The target was a peptidase inhibitor of family I36, from Streptosporangiaceae.

Target sequence: MSVRRGARLVSLAALAGAAALSLAPQTARAAVEDCKPGSICAWSGYNYTGTMTYLSPGSGCVRPPFPILSIKNTFGSPGIPAVAAVYGSAGCTGPIIGGVGAGAGIPFLPQPGVSVFLAW

Starting nanobody sequence: QVQLVESGGALVQPGGSLRLSCAASGFTYEIYVMRWYRQAPGKEREWVAGINIGRGRTSYEDSVKGRFTISRDDARNTVYLQMNSLKPEDTAVYYCAALAVDYSSVPEPYDYWGQGTQVTVSS

Predicted starting complex, target first:
Amino acid sequence: MSVRRGARLVSLAALAGAAALSLAPQTARAAVEDCKPGSICAWSGYNYTGTMTYLSPGSGCVRPPFPILSIKNTFGSPGIPAVAAVYGSAGCTGPIIGGVGAGAGIPFLPQPGVSVFLAW
Amino acid sequence: QVQLVESGGALVQPGGSLRLSCAASGFTYEIYVMRWYRQAPGKEREWVAGINIGRGRTSYEDSVKGRFTISRDDARNTVYLQMNSLKPEDTAVYYCAALAVDYSSVPEPYDYWGQGTQVTVSS
């Protein structure tokens, strides 16, 4: 019975399985306030939604438990204690697709992040 | 313009030691972290070690912990990789990389790479 509807756009086709996006109940809600201050957090969805994970500063190059679409660094200033550089390729190689210093966030990574370099 | 120049690659016997250097010049952004990567023939490049230039904090890939030590000389913008107890599997081209941060608005990191230096560990 799902509906399709997914949507406020009626005319279908849509706009493609677009419906699925809007009809899901909030079974796994994450928001930026779920990220404890003084942490680096990453999400499986855009705009700090979906599943969240913590990324530990000082870990060097890590692979998140899922591809990430948003990331936030909630460390305070002054004394920038951590920077995260997000990569679209494994092993923290290739071009950086996004980076967050203390207090910064990227709600819309241009592609899924599959490795992150966690510098301090 | 930014340049990273590695040196010190050589042929050494198993169990031997070698010290690599990476000289950085031409940076207009603050260098935040200097890193060493390596690429063995037919394999993907992998991160080996990193050092925060300002704070001196270090990190290492598990396979080199206890054998490799990264250090810095801020007066010369030079980073070193001391490699001890070398094994044949350490054979690779070693690349220096710098993570520099532009603080002019939203802090944004940039990667810079050197040309690489060959390390061969062979009997």
């Amino acid at each position: 019975m799902s509906v399709r509807r997914g949507a406020r756009l009626v005319s279908l086709a849509a706009l493609a399985g677009a419906a699925a996006l809007s009809l899901a109940p909030q079974t796994a809600r994450a928001a930026v306030e779920d990220c404890k201050p003084g942490s680096i957090c990453a999400w499986s969805g855009y705009n700090y939604t979906g599943t969240m994970t913590y990324l530990s500063p000082g870990s060097g190059c890590v692979r998140p438990p899922f591809p990430i679409l948003s990331i936030k660094n909630t460390f305070g200033s002054p004394g920038i204690p951590a920077v995260a550089a997000v990569y679209g390729s494994a092993g923290c190689t290739g071009p950086i697709i996004g980076g967050v210093g203390a207090g910064a966030g990227i709600p819309f990574l241009p592609q899924p992040g599959v490795s992150v370099f966690l510098a301090w | 313009q930014v340049q990273l120049v590695e040196s010190g690659g050589a042929l050494v016997q198993p169990g031997g030691s070698l010290r690599l250097s990476c000289a950085a010049s031409g940076f207009t952004y603050e260098i935040y972290v200097m890193r060493w990567y390596r690429q063995a023939p037919g394999k993907e490049r992998e991160w080996v070690a990193g050092i925060n230039i300002g704070r001196g904090r270090t990190s290492y890939e598990d396979s080199v912990k206890g054998r490799f030590t990264i250090s810095r000389d801020d007066a010369r913008n030079t980073v070193y990789l001391q490699m001890n107890s070398l094994k044949p599997e350490d054979t690779a081209v070693y690349y220096c990389a710098a993570l520099a941060v532009d603080y002019s608005s939203v802090p944004e990191p940039y990667d810079y790479w050197g040309q690489g230096t060959q390390v061969t560990v062979s009997s």

All structures and binding effects described here came from computation rather than experiment.

In the first step, N52→K in the binder's CDR2 made the predicted interaction neither stronger nor weaker than that of the starting design, which remained the parent. N52 had hydrogen-bonded to the backbone of target W120, whereas the lysine lay against target P81 and W120, and framework Y37 picked up target T93. The added packing may have offset the lost bond.

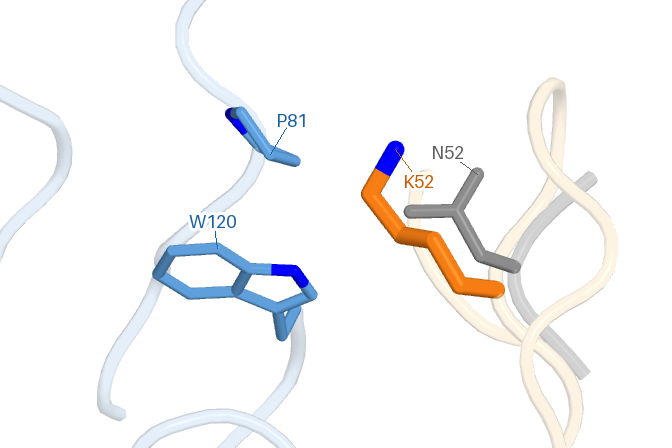
Binder N52→K beside target P81 and W120, with the old side chain gray, the new one orange and target residues blue. Only one of the repeated predictions is pictured each time, with dashes for its possible hydrogen bonds; the text goes by what most predictions agree on, which may be fewer bonds.

The R55→D variant, also in CDR2, was predicted to engage the target less strongly than the parent did. The arginine had bonded to the backbone of target G79 and rested on target P81; with aspartate, no reliable placement emerged. A short acid would probably be a poor partner for backbone carbonyls.

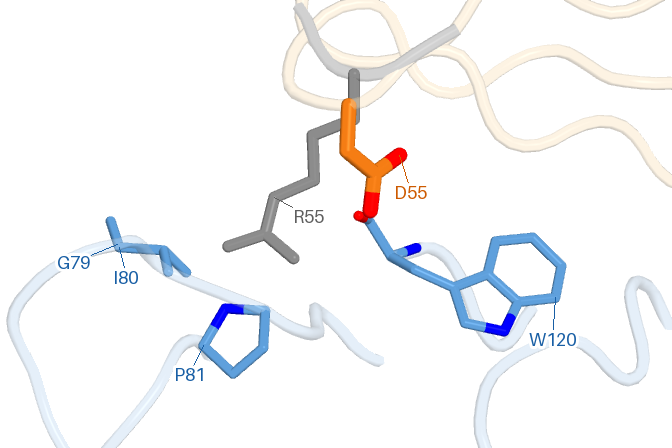
Binder R55→D, overlaid on the parent's pose, with target G79, I80, P81 and W120.

Two residues along, R57→Q severely hindered predicted binding. Binder R57 had leaned on target W120, and the variant's pose was uncertain. Arginine's flat, charged tip suits a tryptophan ring, and the shorter, neutral glutamine presumably could not stand in for it.

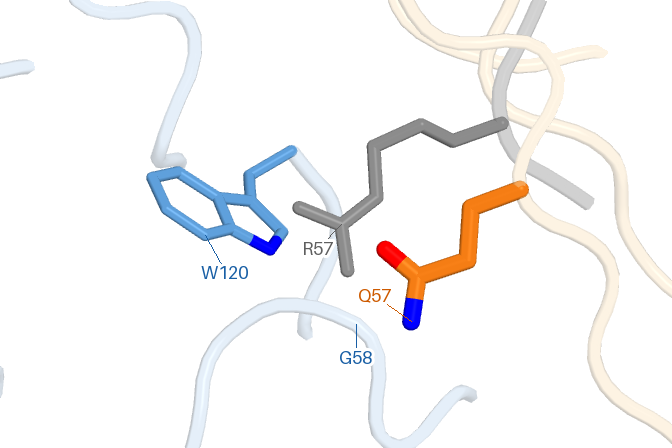
Binder R57→Q with target G58 and W120.

The next step combined Y32→D in CDR1 with N52→I and R55→P, and pointed to a possible large loss of affinity. All three original residues had hydrogen-bonded to the target's backbone, and Y32 had also covered target V83 and A119. The variant could not be placed with confidence. A charge facing that nonpolar patch, lost bonds or a proline-constrained loop could each have contributed.

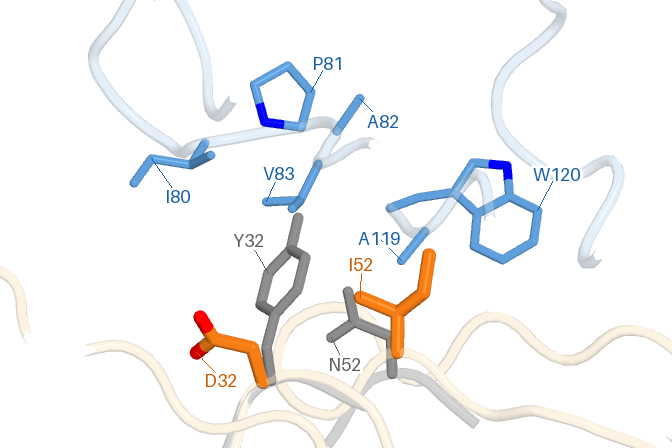
Binder Y32→D and N52→I, overlaid on the parent's pose, with target I80, P81, A82, V83, A119 and W120.

Y103→W in CDR3 gave a predicted affinity gain and became the parent. The tyrosine had touched target I80, while the tryptophan reached target P81 and V83, and binder Y37 gained contact with target T93. The broader ring plausibly covered this nonpolar surface better.

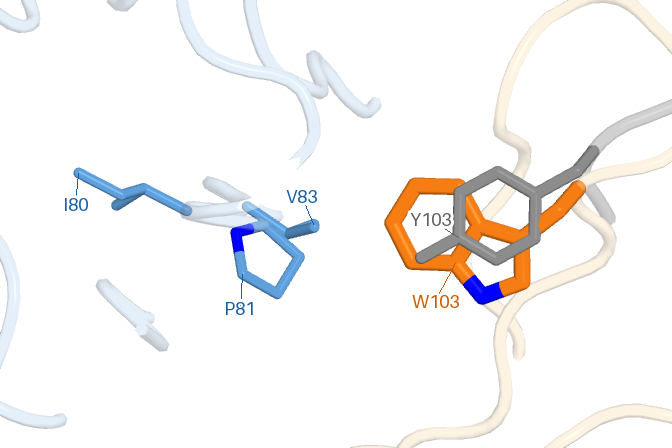
Binder Y103→W with target I80, P81 and V83.

Relative to this new parent, Y32→T weakened the modelled interaction and was dropped. Binder Y32 had by now been bonding to the backbone of target P81 and packing against target P81, V83 and A119. Threonine kept no consistent contact, probably because it was too short to reach.

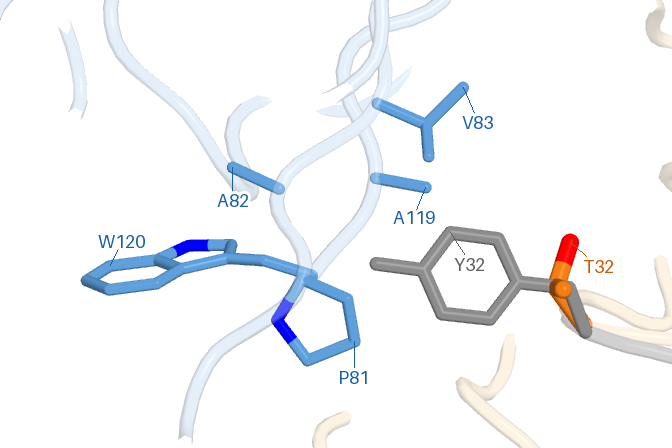
Binder Y32→T with target P81, A82, V83, A119 and W120.

The variant carrying Y32→L, N52→R and P109→L was predicted to engage the target more strongly than the parent did, and all three mutations were carried forward. Binder L32 retained only target V83, while R52 took over the bond to the target's P81 backbone and lay against its W120. In CDR3, L109 kept proline's contacts with target A85 and I96 but let go of G99. The pose shifted, bringing binder L99 onto target A85 and lifting binder W103 off target P81 and V83. This step alone could not apportion the credit.

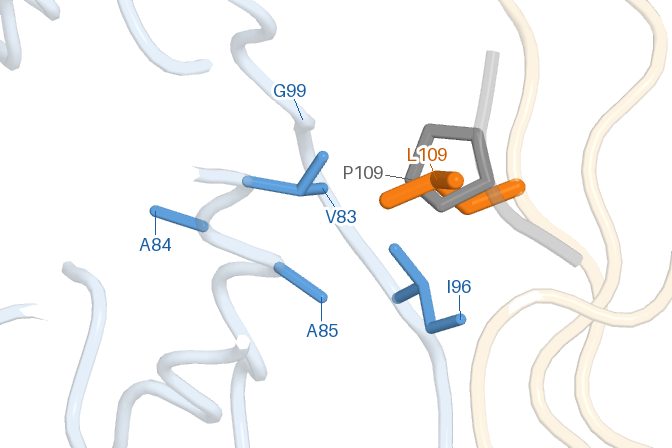
Binder P109→L with target V83, A84, A85, I96 and G99.

D111→V in CDR3 greatly hindered predicted binding. The aspartate had hydrogen-bonded to target Y87 and nestled against both Y87 and I96; the variant found no dependable pose. Valine's side chain cannot accept a bond from a tyrosine hydroxyl, a likely source of the loss.

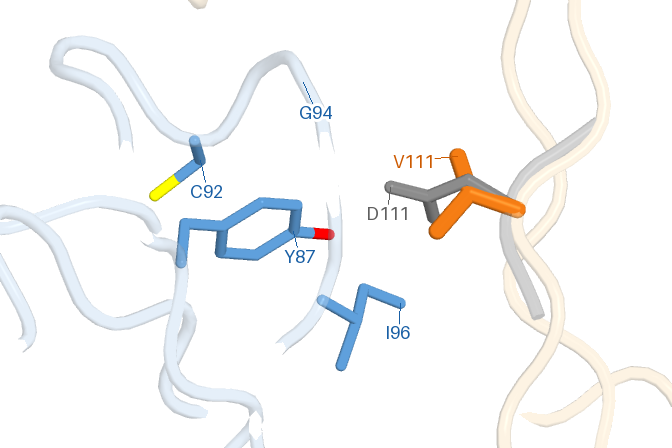
Binder D111→V, overlaid on the parent's pose, with target Y87, C92, G94 and I96.

With D111→S, the computation flagged a possible steep drop in affinity. The serine only grazed target Y87 and I96, and the hydrogen bond was gone. Polarity alone seemed insufficient without aspartate's reach or charge.

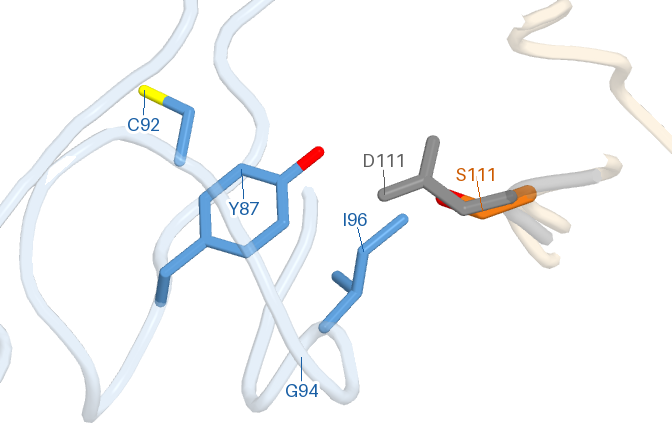
Binder D111→S with target Y87, C92, G94 and I96.

D111→I gave a large predicted affinity loss. Isoleucine might seem a natural neighbour for target I96, but no convincing complex formed in the model. Extra hydrocarbon apparently could not compensate for the bond to target Y87.

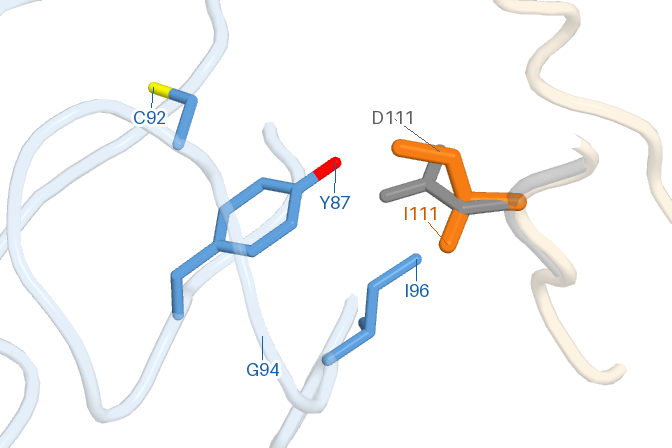
Binder D111→I, overlaid on the parent's pose, with target Y87, C92, G94 and I96.

Relative to the parent, R35→F, R55→L and L109→I together made the predicted interaction far weaker. In CDR1, R35 had bonded to target Y87 and pressed against target F117. Binder R55 had only brushed the target, and L109 had sat on target A85 and I96. With no trustworthy pose, losing the R35 bond was a reasonable suspect, but the mutations were not tested separately.

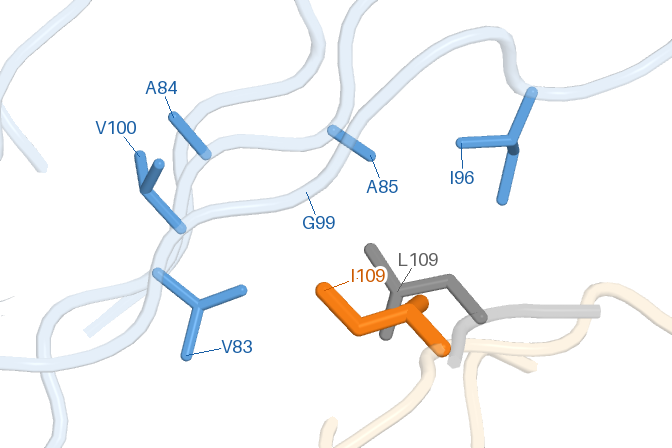
Binder L109→I with target V83, A84, A85, I96, G99 and V100.

The L109→P revertant was expected to engage the target less strongly than the parent did, so leucine stayed. Proline touched target I96 and G99 but lost A85, and the pose moved. This isolated one member of the earlier successful trio and suggested that leucine contributed in its own right, perhaps by reaching the target strand at A85.

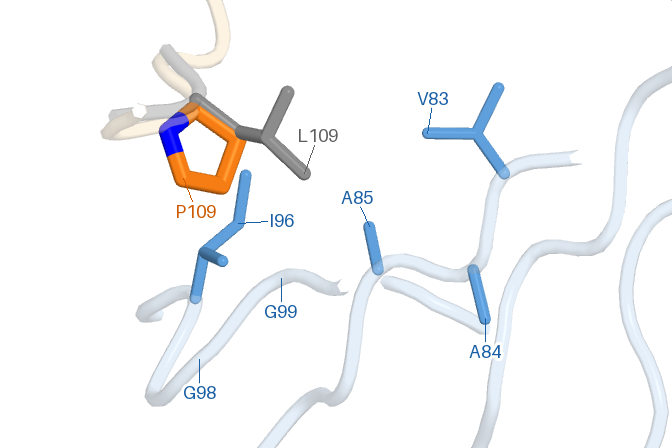
Binder L109→P with target V83, A84, A85, I96, G98 and G99.

Another reversion, W103→Y, was roughly neutral for predicted binding, and the parent kept its tryptophan. Neither ring held a persistent contact with the target. Tryptophan's earlier advantage had apparently lapsed when the pose shifted, a reminder that a mutation's value depends on its background.

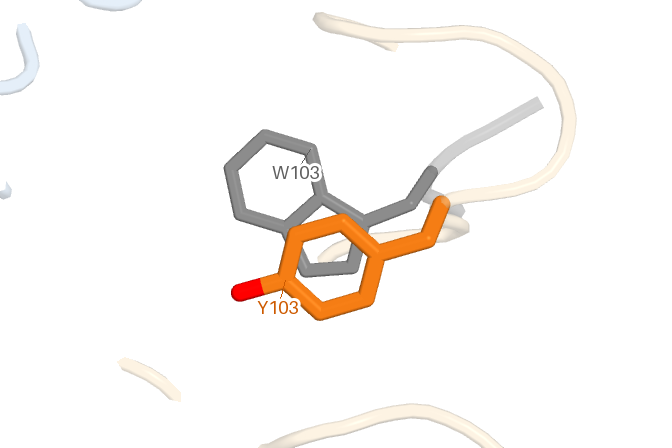
Binder W103→Y, with no target residue near enough to be drawn.

D111→Y signalled a possible major loss of affinity. The variant had no well-defined pose to compare with aspartate's fit against target Y87 and I96. Tyrosine can hydrogen-bond, but its hydroxyl is uncharged and probably sat too far out to replace the compact carboxylate.

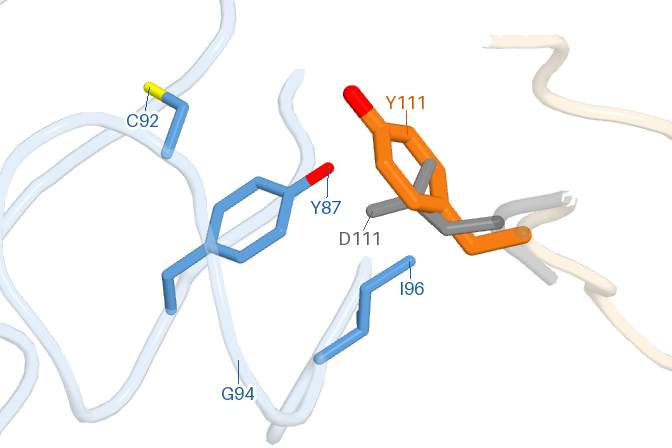
Binder D111→Y, overlaid on the parent's pose, with target Y87, C92, G94 and I96.

Combining R35→F, R52→I and D111→W produced a large predicted affinity loss. This removed both of the binder's hydrogen-bond partners for target Y87, along with the arginine bonded to the backbone of target P81, and left the pose unresolved. The result agreed with the single mutations at binder position 111, though it could not be pinned on that site alone.

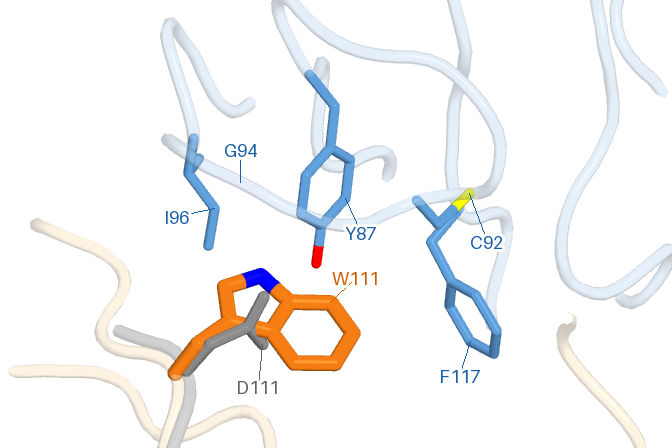
Binder D111→W, overlaid on the parent's pose, with target Y87, C92, G94, I96 and F117.

Relative to the parent, P107→L in CDR3 strengthened the predicted interaction and was kept. The proline had made no lasting contact, whereas leucine settled onto target G99 and V100. Binder L99 lost touch with target A85, but the newly covered nonpolar surface seemed to outweigh that.

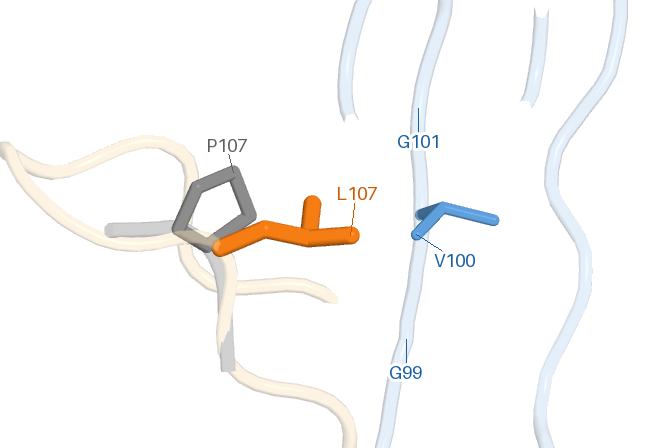
Binder P107→L with target G99, V100 and G101.

That variant was the best overall. It carried Y32→L, N52→R, Y103→W, P107→L and P109→L, had a confidently modelled interface, and was predicted to bind far better than the starting design.

Final sequence: QVQLVESGGALVQPGGSLRLSCAASGFTYEILVMRWYRQAPGKEREWVAGIRIGRGRTSYEDSVKGRFTISRDDARNTVYLQMNSLKPEDTAVYYCAALAVDWSSVLELYDYWGQGTQVTVSS

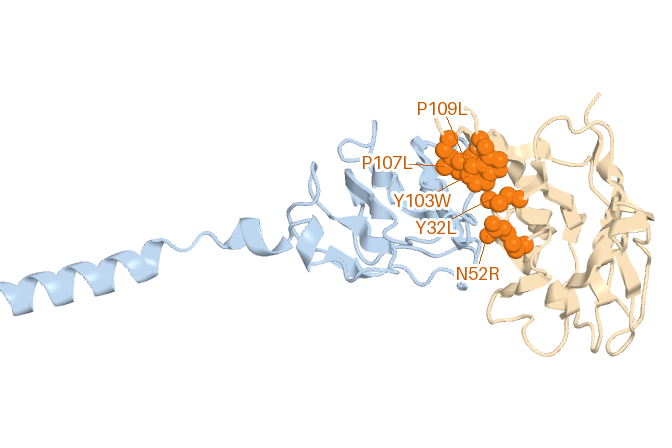
The whole final complex, with the target pale blue, the binder pale orange and the side chains changed from the start as orange spheres.

Taken together, the predictions favored a binder that met target Y87 with hydrogen bonds from R35 and D111 and spread nonpolar side chains over the surface nearby. Leucine suited binder position 109, against target V83, A85 and I96, and position 107, against target G99 and V100. Binder position 32 seemed to need enough hydrophobic reach to touch target V83, as tyrosine and leucine had, while position 103 came to tolerate either tyrosine or tryptophan.

Around target P81 and W120, the favored design placed arginines at binder positions 52, 55 and 57, supplying packing and backbone hydrogen bonds, although R52 was never tested alone. Binder V33 and W47 covered target F117, W47 also met target G60 and C61, and binder Y37 and R45 held the target's C92–T93 loop; none of these four was varied.

The predictions argued most consistently against replacing binder D111, whether with a small polar, branched or aromatic residue. They also disfavored threonine at binder position 32, aspartate at 55, glutamine at 57, a return to proline at 109, and combinations that traded R35 and other charged residues for hydrophobic bulk.